# A minibinder against aminoalkylphosphonate N-acetyltransferase

Target sequence: MSTRLLDLTRKEWHIADAALRHADTDADKRACYAVMRELRPHLQSEAEFMERIARAADESYRMLAARDEPDGEVVALAGYRFQENLVYGKFLYVDDLVSAEGQRGKRWGERLLKALDAVAEEAGCARLVLDTGMANALAQRFYFRQGLVTGALRFGKAIGSVA

Starting binder sequence: MSSNDGLTPAEIRAILERVAANEPALENFFAALLAQPEIPRDVTEEAARKFRATRDPEAIRPLLFEDDVDPDRVN

Computed backbone of the complex, before any changes:
Amino acid sequence: MSTRLLDLTRKEWHIADAALRHADTDADKRACYAVMRELRPHLQSEAEFMERIARAADESYRMLAARDEPDGEVVALAGYRFQENLVYGKFLYVDDLVSAEGQRGKRWGERLLKALDAVAEEAGCARLVLDTGMANALAQRFYFRQGLVTGALRFGKAIGSVA
Amino acid sequence: MSSNDGLTPAEIRAILERVAANEPALENFFAALLAQPEIPRDVTEEAARKFRATRDPEAIRPLLFEDDVDPDRVN
Repeated sequence: MSTRLLDLTRKEWHIADAALRHADTDADKRACYAVMRELRPHLQSEAEFMERIARAADESYRMLAARDEPDGEVVALAGYRFQENLVYGKFLYVDDLVSAEGQRGKRWGERLLKALDAVAEEAGCARLVLDTGMANALAQRFYFRQGLVTGALRFGKAIGSVA
Repeated sequence: MSSNDGLTPAEIRAILERVAANEPALENFFAALLAQPEIPRDVTEEAARKFRATRDPEAIRPLLFEDDVDPDRVN
């Protein structure tokens, strides 16, 4: 019997980088909003953010947050979840990866991905997977430098909704 | 020390080889770079020309490893 993906969200993963800590309390999650908004400007309010990540947690979503000081502001974060399908088996999917404006040169993205590699390994995941836009050259360069390669095209279309 | 922060020459070559192995994806990357105003077009054009002529993964080294560290936001 395989471990249920939601059971993985309750595990205490080893995070070697002392600046990185999971944002598991409501207070810690709220502290992530300002940085997440830089990546997801369509999030209109902190309340909407909190509601969306609460729903995402039902699918194992969790945030790993970076702070320069233990009691300081969140300066970078990775939102991730565990998934399983017939192609990859169990894998770690990185939904969100962002550093606050002005944090360039501190390598937060690299540090966050290194920590998530370790989480994926400890969890028995076969892969770490993510997507970025085909036009996003800087993200592609960053991910290539981290050892990721292009694996597929992602196709999508809007379904029936008018918003 | 190198601006590539702890990557050995062998690790860098392995990255170049893996990226270059998917030529359609690499061509998309060239196109994305050419559309990015912050990135000098001449560097991308020269790397693409050399890669197309030789298929040598070293041709793309300037695109991945000769500039500053990565951007603040990714998706």

The target is aminoalkylphosphonate N-acetyltransferase from Pseudomonadota. The site centres on its helix from Ala137 to Gln146, where nonpolar side chains lie beside Arg141 and Arg145. The 75-residue binder rests Val19, Phe29 and Leu64 against target Phe144, while Val74 in its tail reaches target Leu97 and Phe142. A basic target loop carrying Arg104 and Arg107 borders the site.

All structures and binding effects here are computed, not measured. Each mutant is compared with the template, the best design up to that point.

## Peripheral positions and the central contact

Glu23→Pro, in the binder's second helix, leaves predicted affinity essentially unchanged. Neither residue keeps a contact with the target. The binder's tail picks up backbone hydrogen bonds to target Arg141 and a contact with Leu138, to no evident benefit, and the replacement is not kept.

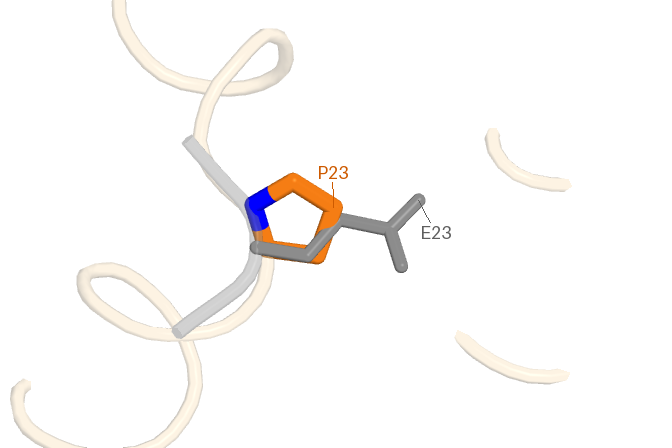
Glu23→Pro, with the old side chain gray and the new one orange; target residues, blue in close-ups, are too distant to appear here. These views use one predicted model apiece and draw its polar contacts as dashes; the text follows the consensus of the predictions, so the two can differ.

With Met1→Gly, at the binder's N-terminus, computed binding holds level. Methionine has no lasting partner, whereas glycine makes a backbone hydrogen bond to target Arg145. A bond at a presumably mobile chain end may be worth little, and Met1 stays.

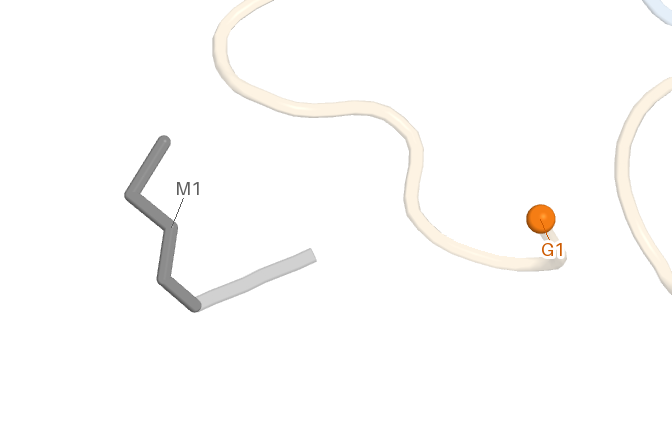
Met1→Gly, with the old binder laid onto the new pose and no target residue near enough to draw.

Phe29→Lys/Asp70→Ile/Val74→Ile decreases predicted affinity sharply. In the template, Phe29 of the second helix lies against target Gln140, Arg141 and Phe144. In the tail, Val74 sits among target Leu97, Ala139, Phe142 and Tyr143, and Asp70 only grazes Arg104. The mutant cannot be placed reliably, so its contacts are unknown. Putting a charge where an aromatic ring meets a nonpolar and basic surface is a plausible cause, but the three replacements are not separated, and all are discarded.

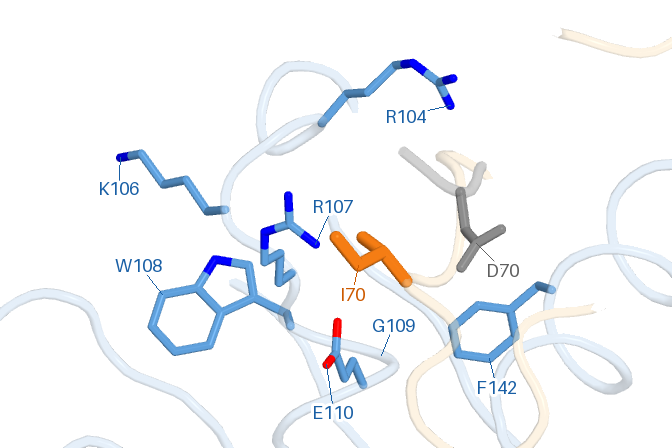
Asp70→Ile, with the mutant laid onto the template's pose beside target Arg104, Lys106 through Glu110, and Phe142.

## Around target Arg141 and Arg145

Computed binding goes up with Ile39→Phe/Leu64→Ile/Val69→Ile. In a binder loop, Ile39 only brushes target Ala137 and Leu138, whereas Phe39 lies against Arg141. In the fourth helix, Ile64 keeps the contact with target Phe144 and the backbone hydrogen bond to Arg145, but shifts its other packing from Arg141 to Arg145. Position 69, previously unengaged in the tail, gains a backbone hydrogen bond to target Arg141. Aromatic rings pair well with arginine's flat, charged end, which may help, although no single replacement can claim the gain. This mutant becomes the template.

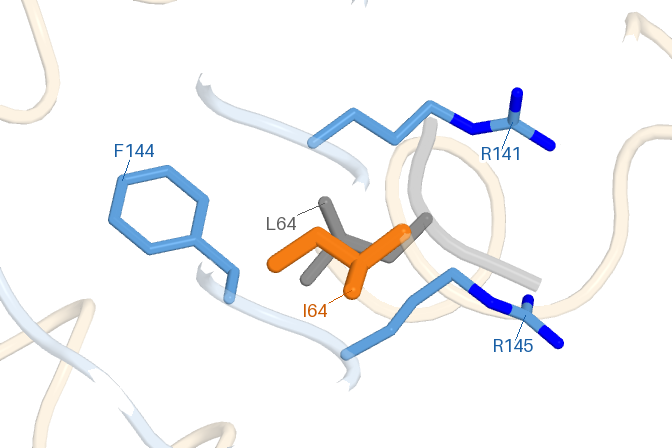
Leu64→Ile beside target Arg141, Phe144 and Arg145.

Phe65→Asp, in the fourth helix, decreases predicted affinity. The ring rests on target Arg145, but aspartate scarcely reaches it. The pose shifts, and binder Phe39 and Ile64 lose their packing against target Arg141 and Arg145, respectively. An opposite charge apparently cannot substitute for a broad surface here, so Phe65 remains.

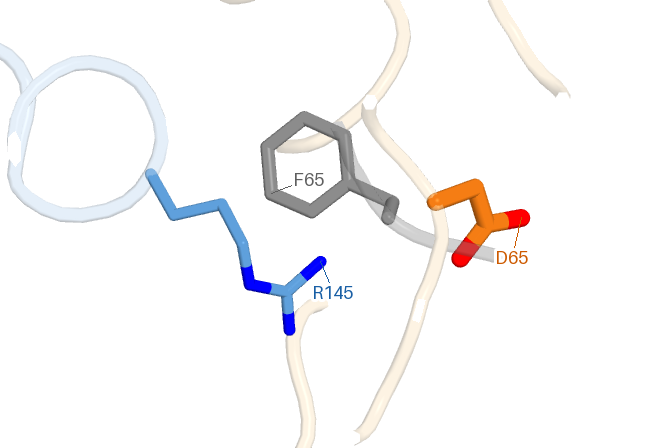
Phe65→Asp beside target Arg145.

For Asp5→Leu/Asn28→Glu/Phe39→Met, computed binding goes down steeply. Asp5, in the binder's N-terminal loop, forms salt bridges with target Arg107 and Arg145, though it also lies near the like charge of Glu110. Leucine merely leans on Arg145. In the second helix, Glu28 still touches target Met134 but lacks asparagine's hydrogen bond to its backbone. Met39 meets target Leu138 instead of Arg141. Any of these losses could contribute, and the template stands.

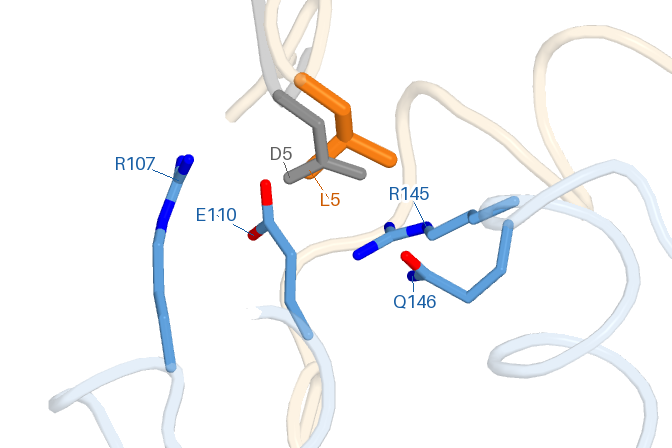
Asp5→Leu with target Arg107, Glu110, Arg145 and Gln146.

## The two ends of the target helix

Gln36→His, in the loop after the binder's second helix, makes no appreciable difference to predicted affinity. Both side chains lie against target Leu138, so histidine seems an adequate stand-in. Binder Phe39 loses its contact with target Arg141 without a net cost, a caution against resting too much on that pairing. Gln36 is retained.

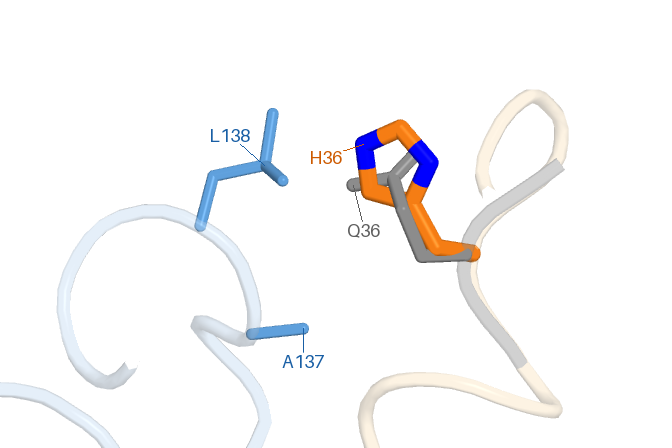
Gln36→His next to target Ala137 and Leu138.

Predicted affinity decreases with Ser3→Asp/Asn4→Asp/Gln36→Trp. Near the binder's N-terminus, position 3 trades a backbone hydrogen bond to target Arg107 for a salt bridge, and position 4 stays at the fringe of Arg145. Trp36 keeps the contact with target Leu138. These local contacts do not explain the decline. Farther away, binder Asp67 gains a salt bridge to target Arg145, but it and Ile69 lose backbone hydrogen bonds to Arg141, which may play a part. The mutant is set aside.

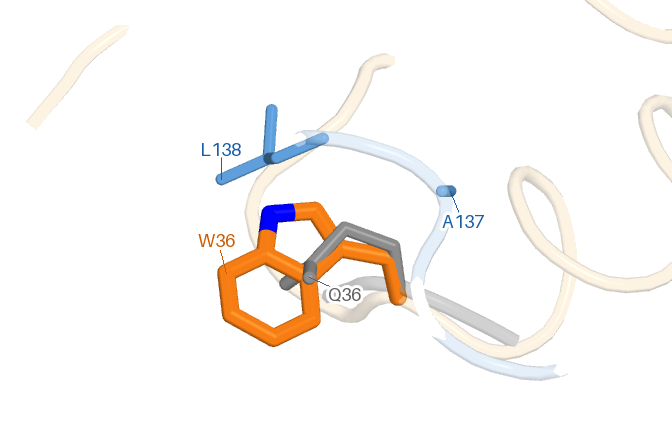
Gln36→Trp next to target Ala137 and Leu138.

With Ile15→Arg, in the first helix, predicted affinity increases. Arginine preserves isoleucine's contact with target Gly147 and adds a hydrogen bond to the backbone of Arg145. Carbonyl groups at the end of a helix often lack partners, so a long hydrogen-bond donor probably suits this spot despite the positive charges nearby. The gain belongs to a single replacement, and Arg15 enters the template.

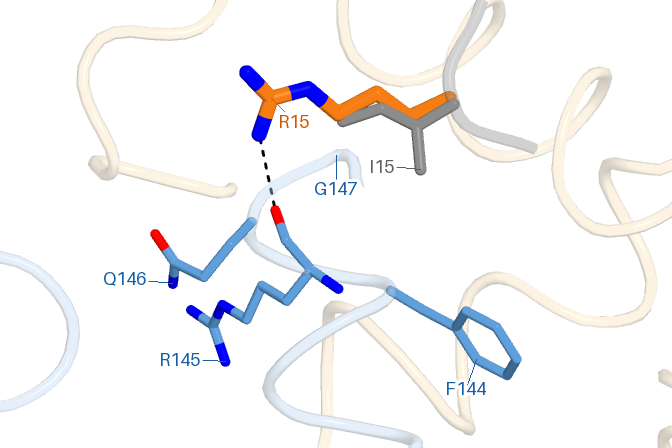
Ile15→Arg with target Phe144, Arg145, Gln146 and Gly147.

## The flanks of the site and the binder's tail

Computed binding goes down with Ala25→Tyr/Asn75→Tyr. In the second helix, Tyr25 keeps alanine's contact with target Thr150 and extends to Leu153. At the C-terminus, Asn75 rests on target Leu39, whereas tyrosine skims several residues without settling against any. Binder Asp70 also loses its salt bridge to target Arg104 and its backbone hydrogen bond to Arg141. The added bulk may unseat the tail, though either tyrosine could be responsible. Neither is kept.

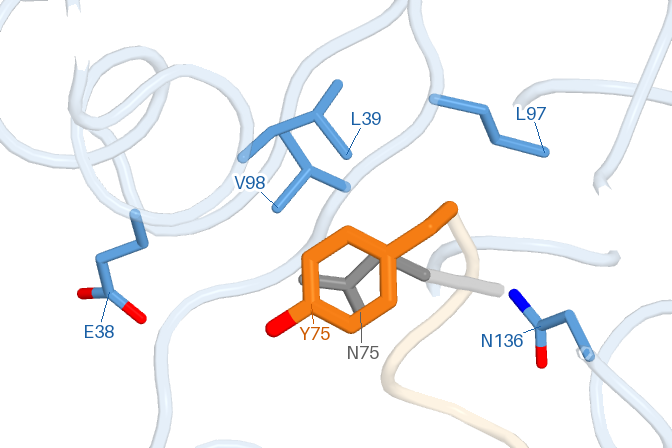
Asn75→Tyr among target Glu38, Leu39, Leu97, Val98 and Asn136.

Met1→Gly/Ile64→Leu leaves computed binding about where it was. Position 1 has no persistent contact in either form. Leu64 still covers target Phe144, with its other packing returning from Arg145 to Arg141. Both isomers seem to serve, which suggests that the earlier gain from Ile39→Phe/Leu64→Ile/Val69→Ile owes more to position 39 or 69. The template is unchanged.

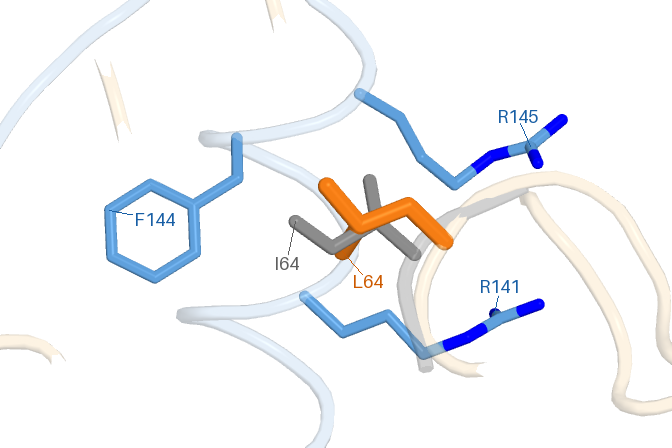
Ile64→Leu beside target Arg141, Phe144 and Arg145.

Phe39→Val/Ile64→Leu/Asp72→Phe brings a large decrease in predicted affinity. The small Val39 hardly reaches target Arg141. In the tail, Asp72 hydrogen-bonds to the backbone of target Gly105, Lys106 and Arg107, which a phenylalanine side chain cannot do, and Phe72 lies on Leu138 instead. The pose shifts, and binder Asp70 loses its salt bridge to target Arg104. Since Leu64 is tolerated in the preceding mutant, positions 39 and 72 are the likelier causes. Nothing is carried forward.

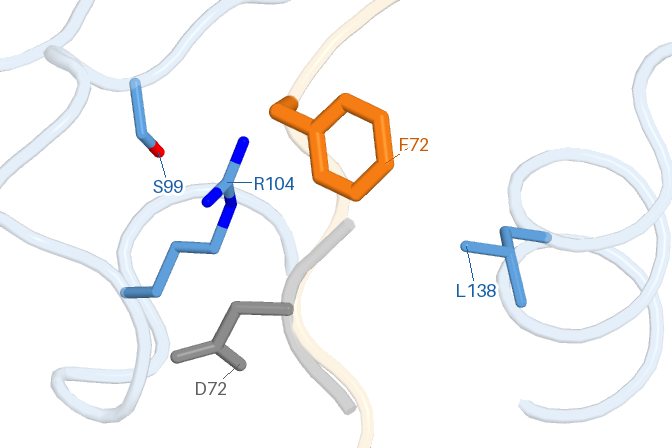
Asp72→Phe, with the old binder laid onto the new pose, near target Ser99, Arg104 and Leu138.

Predicted affinity holds steady with Ala10→Glu, in the first helix. Neither side chain engages the target consistently, so the added charge presumably has no partner. Ala10 stays.

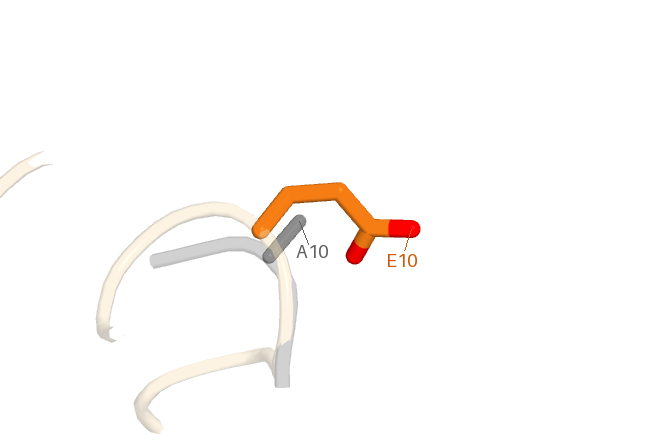
Ala10→Glu, with no target residue close enough to show.

Leu33→Ser/Asp67→Leu makes computed binding go up. In the second helix, serine gives up most of leucine's contact with target Ala137. In the tail, Leu67 makes a backbone hydrogen bond to target Arg141 where aspartate forms a salt bridge. Both look like local losses, but binder Phe29 now reaches target Ala137, and binder Gln36 and Asn22 gain hydrogen bonds to the backbone of target Ala137 and Thr150, respectively. A few other contacts lapse, including the backbone bond from binder Ile69 to target Arg141. A smaller residue at 33 may let the helix settle more closely, though neither replacement is tested alone. Both join the template.

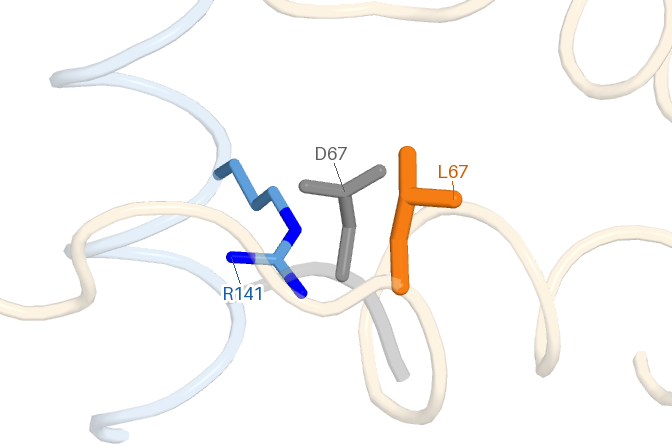
Asp67→Leu beside target Arg141.

Asn75→Asp has little effect on predicted affinity. In this template the terminal asparagine touches the target only lightly. Aspartate gains a hydrogen bond to target Thr132, while binder Asp70 loses contacts with target Arg104 and Gly105. The changes may offset one another, and Asn75 is retained.

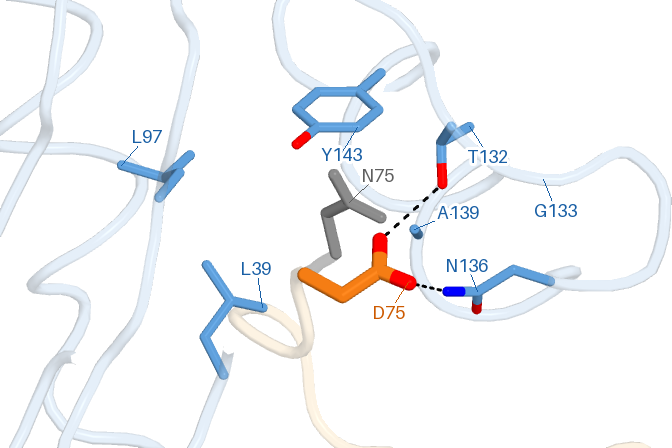
Asn75→Asp among target Leu39, Leu97, Thr132, Gly133, Asn136, Ala139 and Tyr143.

With Ile69→Asp, in the tail, computed binding goes down. Isoleucine lies against target Arg141, whereas aspartate finds no stable partner. Binder Leu67 now packs against that arginine but loses its backbone hydrogen bond to it. As at position 65, nonpolar contact with an arginine appears more useful than an acid that forms no salt bridge. Ile69 remains.

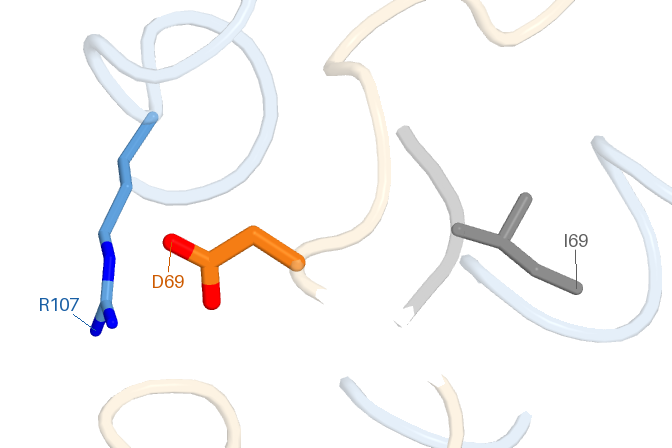
Ile69→Asp, with the old binder laid onto the new pose, near target Arg107.

## The interface as a whole

The best design carries Ile15→Arg/Leu33→Ser/Ile39→Phe/Leu64→Ile/Asp67→Leu/Val69→Ile. Its predicted affinity is far above that of the starting binder, and its interface is modelled with confidence.

Final binder sequence: MSSNDGLTPAEIRARLERVAANEPALENFFAASLAQPEFPRDVTEEAARKFRATRDPEAIRPLIFELDIDPDRVN

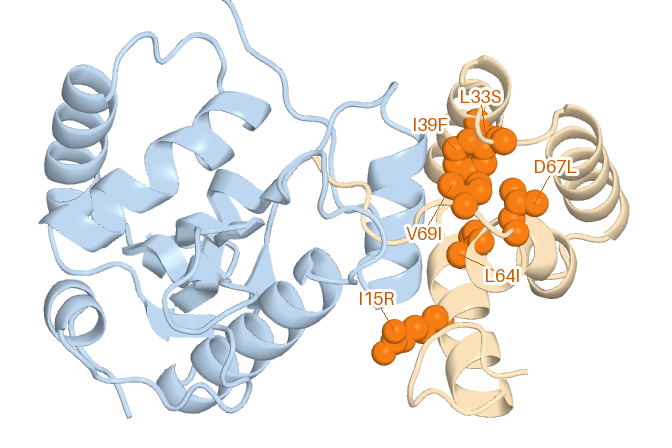
The final complex, with the target pale blue, the binder pale orange and the side chains that differ from the start as orange spheres.

The predictions favor a binder that covers the target helix with nonpolar side chains, arginines included. Binder Val19, Phe29 and either isoleucine or leucine at 64 surround target Phe144. Binder Phe39 and Ile69 lie against target Arg141, and binder Phe65 against Arg145. In the tail, Val74 meets target Leu97 and Phe142. Of these contacts, those of Phe65 and Ile69 have the direct support of single replacements.

Around this core, the predictions favor polar groups that reach the target's backbone, most clearly Arg15. Asn28 and Asp72 fit the same pattern, though their evidence comes from combined mutants, and Ser33 and Leu67 are supported only as a pair. The replacements tried at binder positions 1, 10 and 23 matter little. The models disfavor aspartate at 65 or 69, as well as combinations that put a charge at 29, shrink Phe39 or add aromatic bulk at 36, 72 or 75. Although the site is rich in arginine, predicted affinity appears to depend more on close packing and well-placed hydrogen bonds than on added negative charge.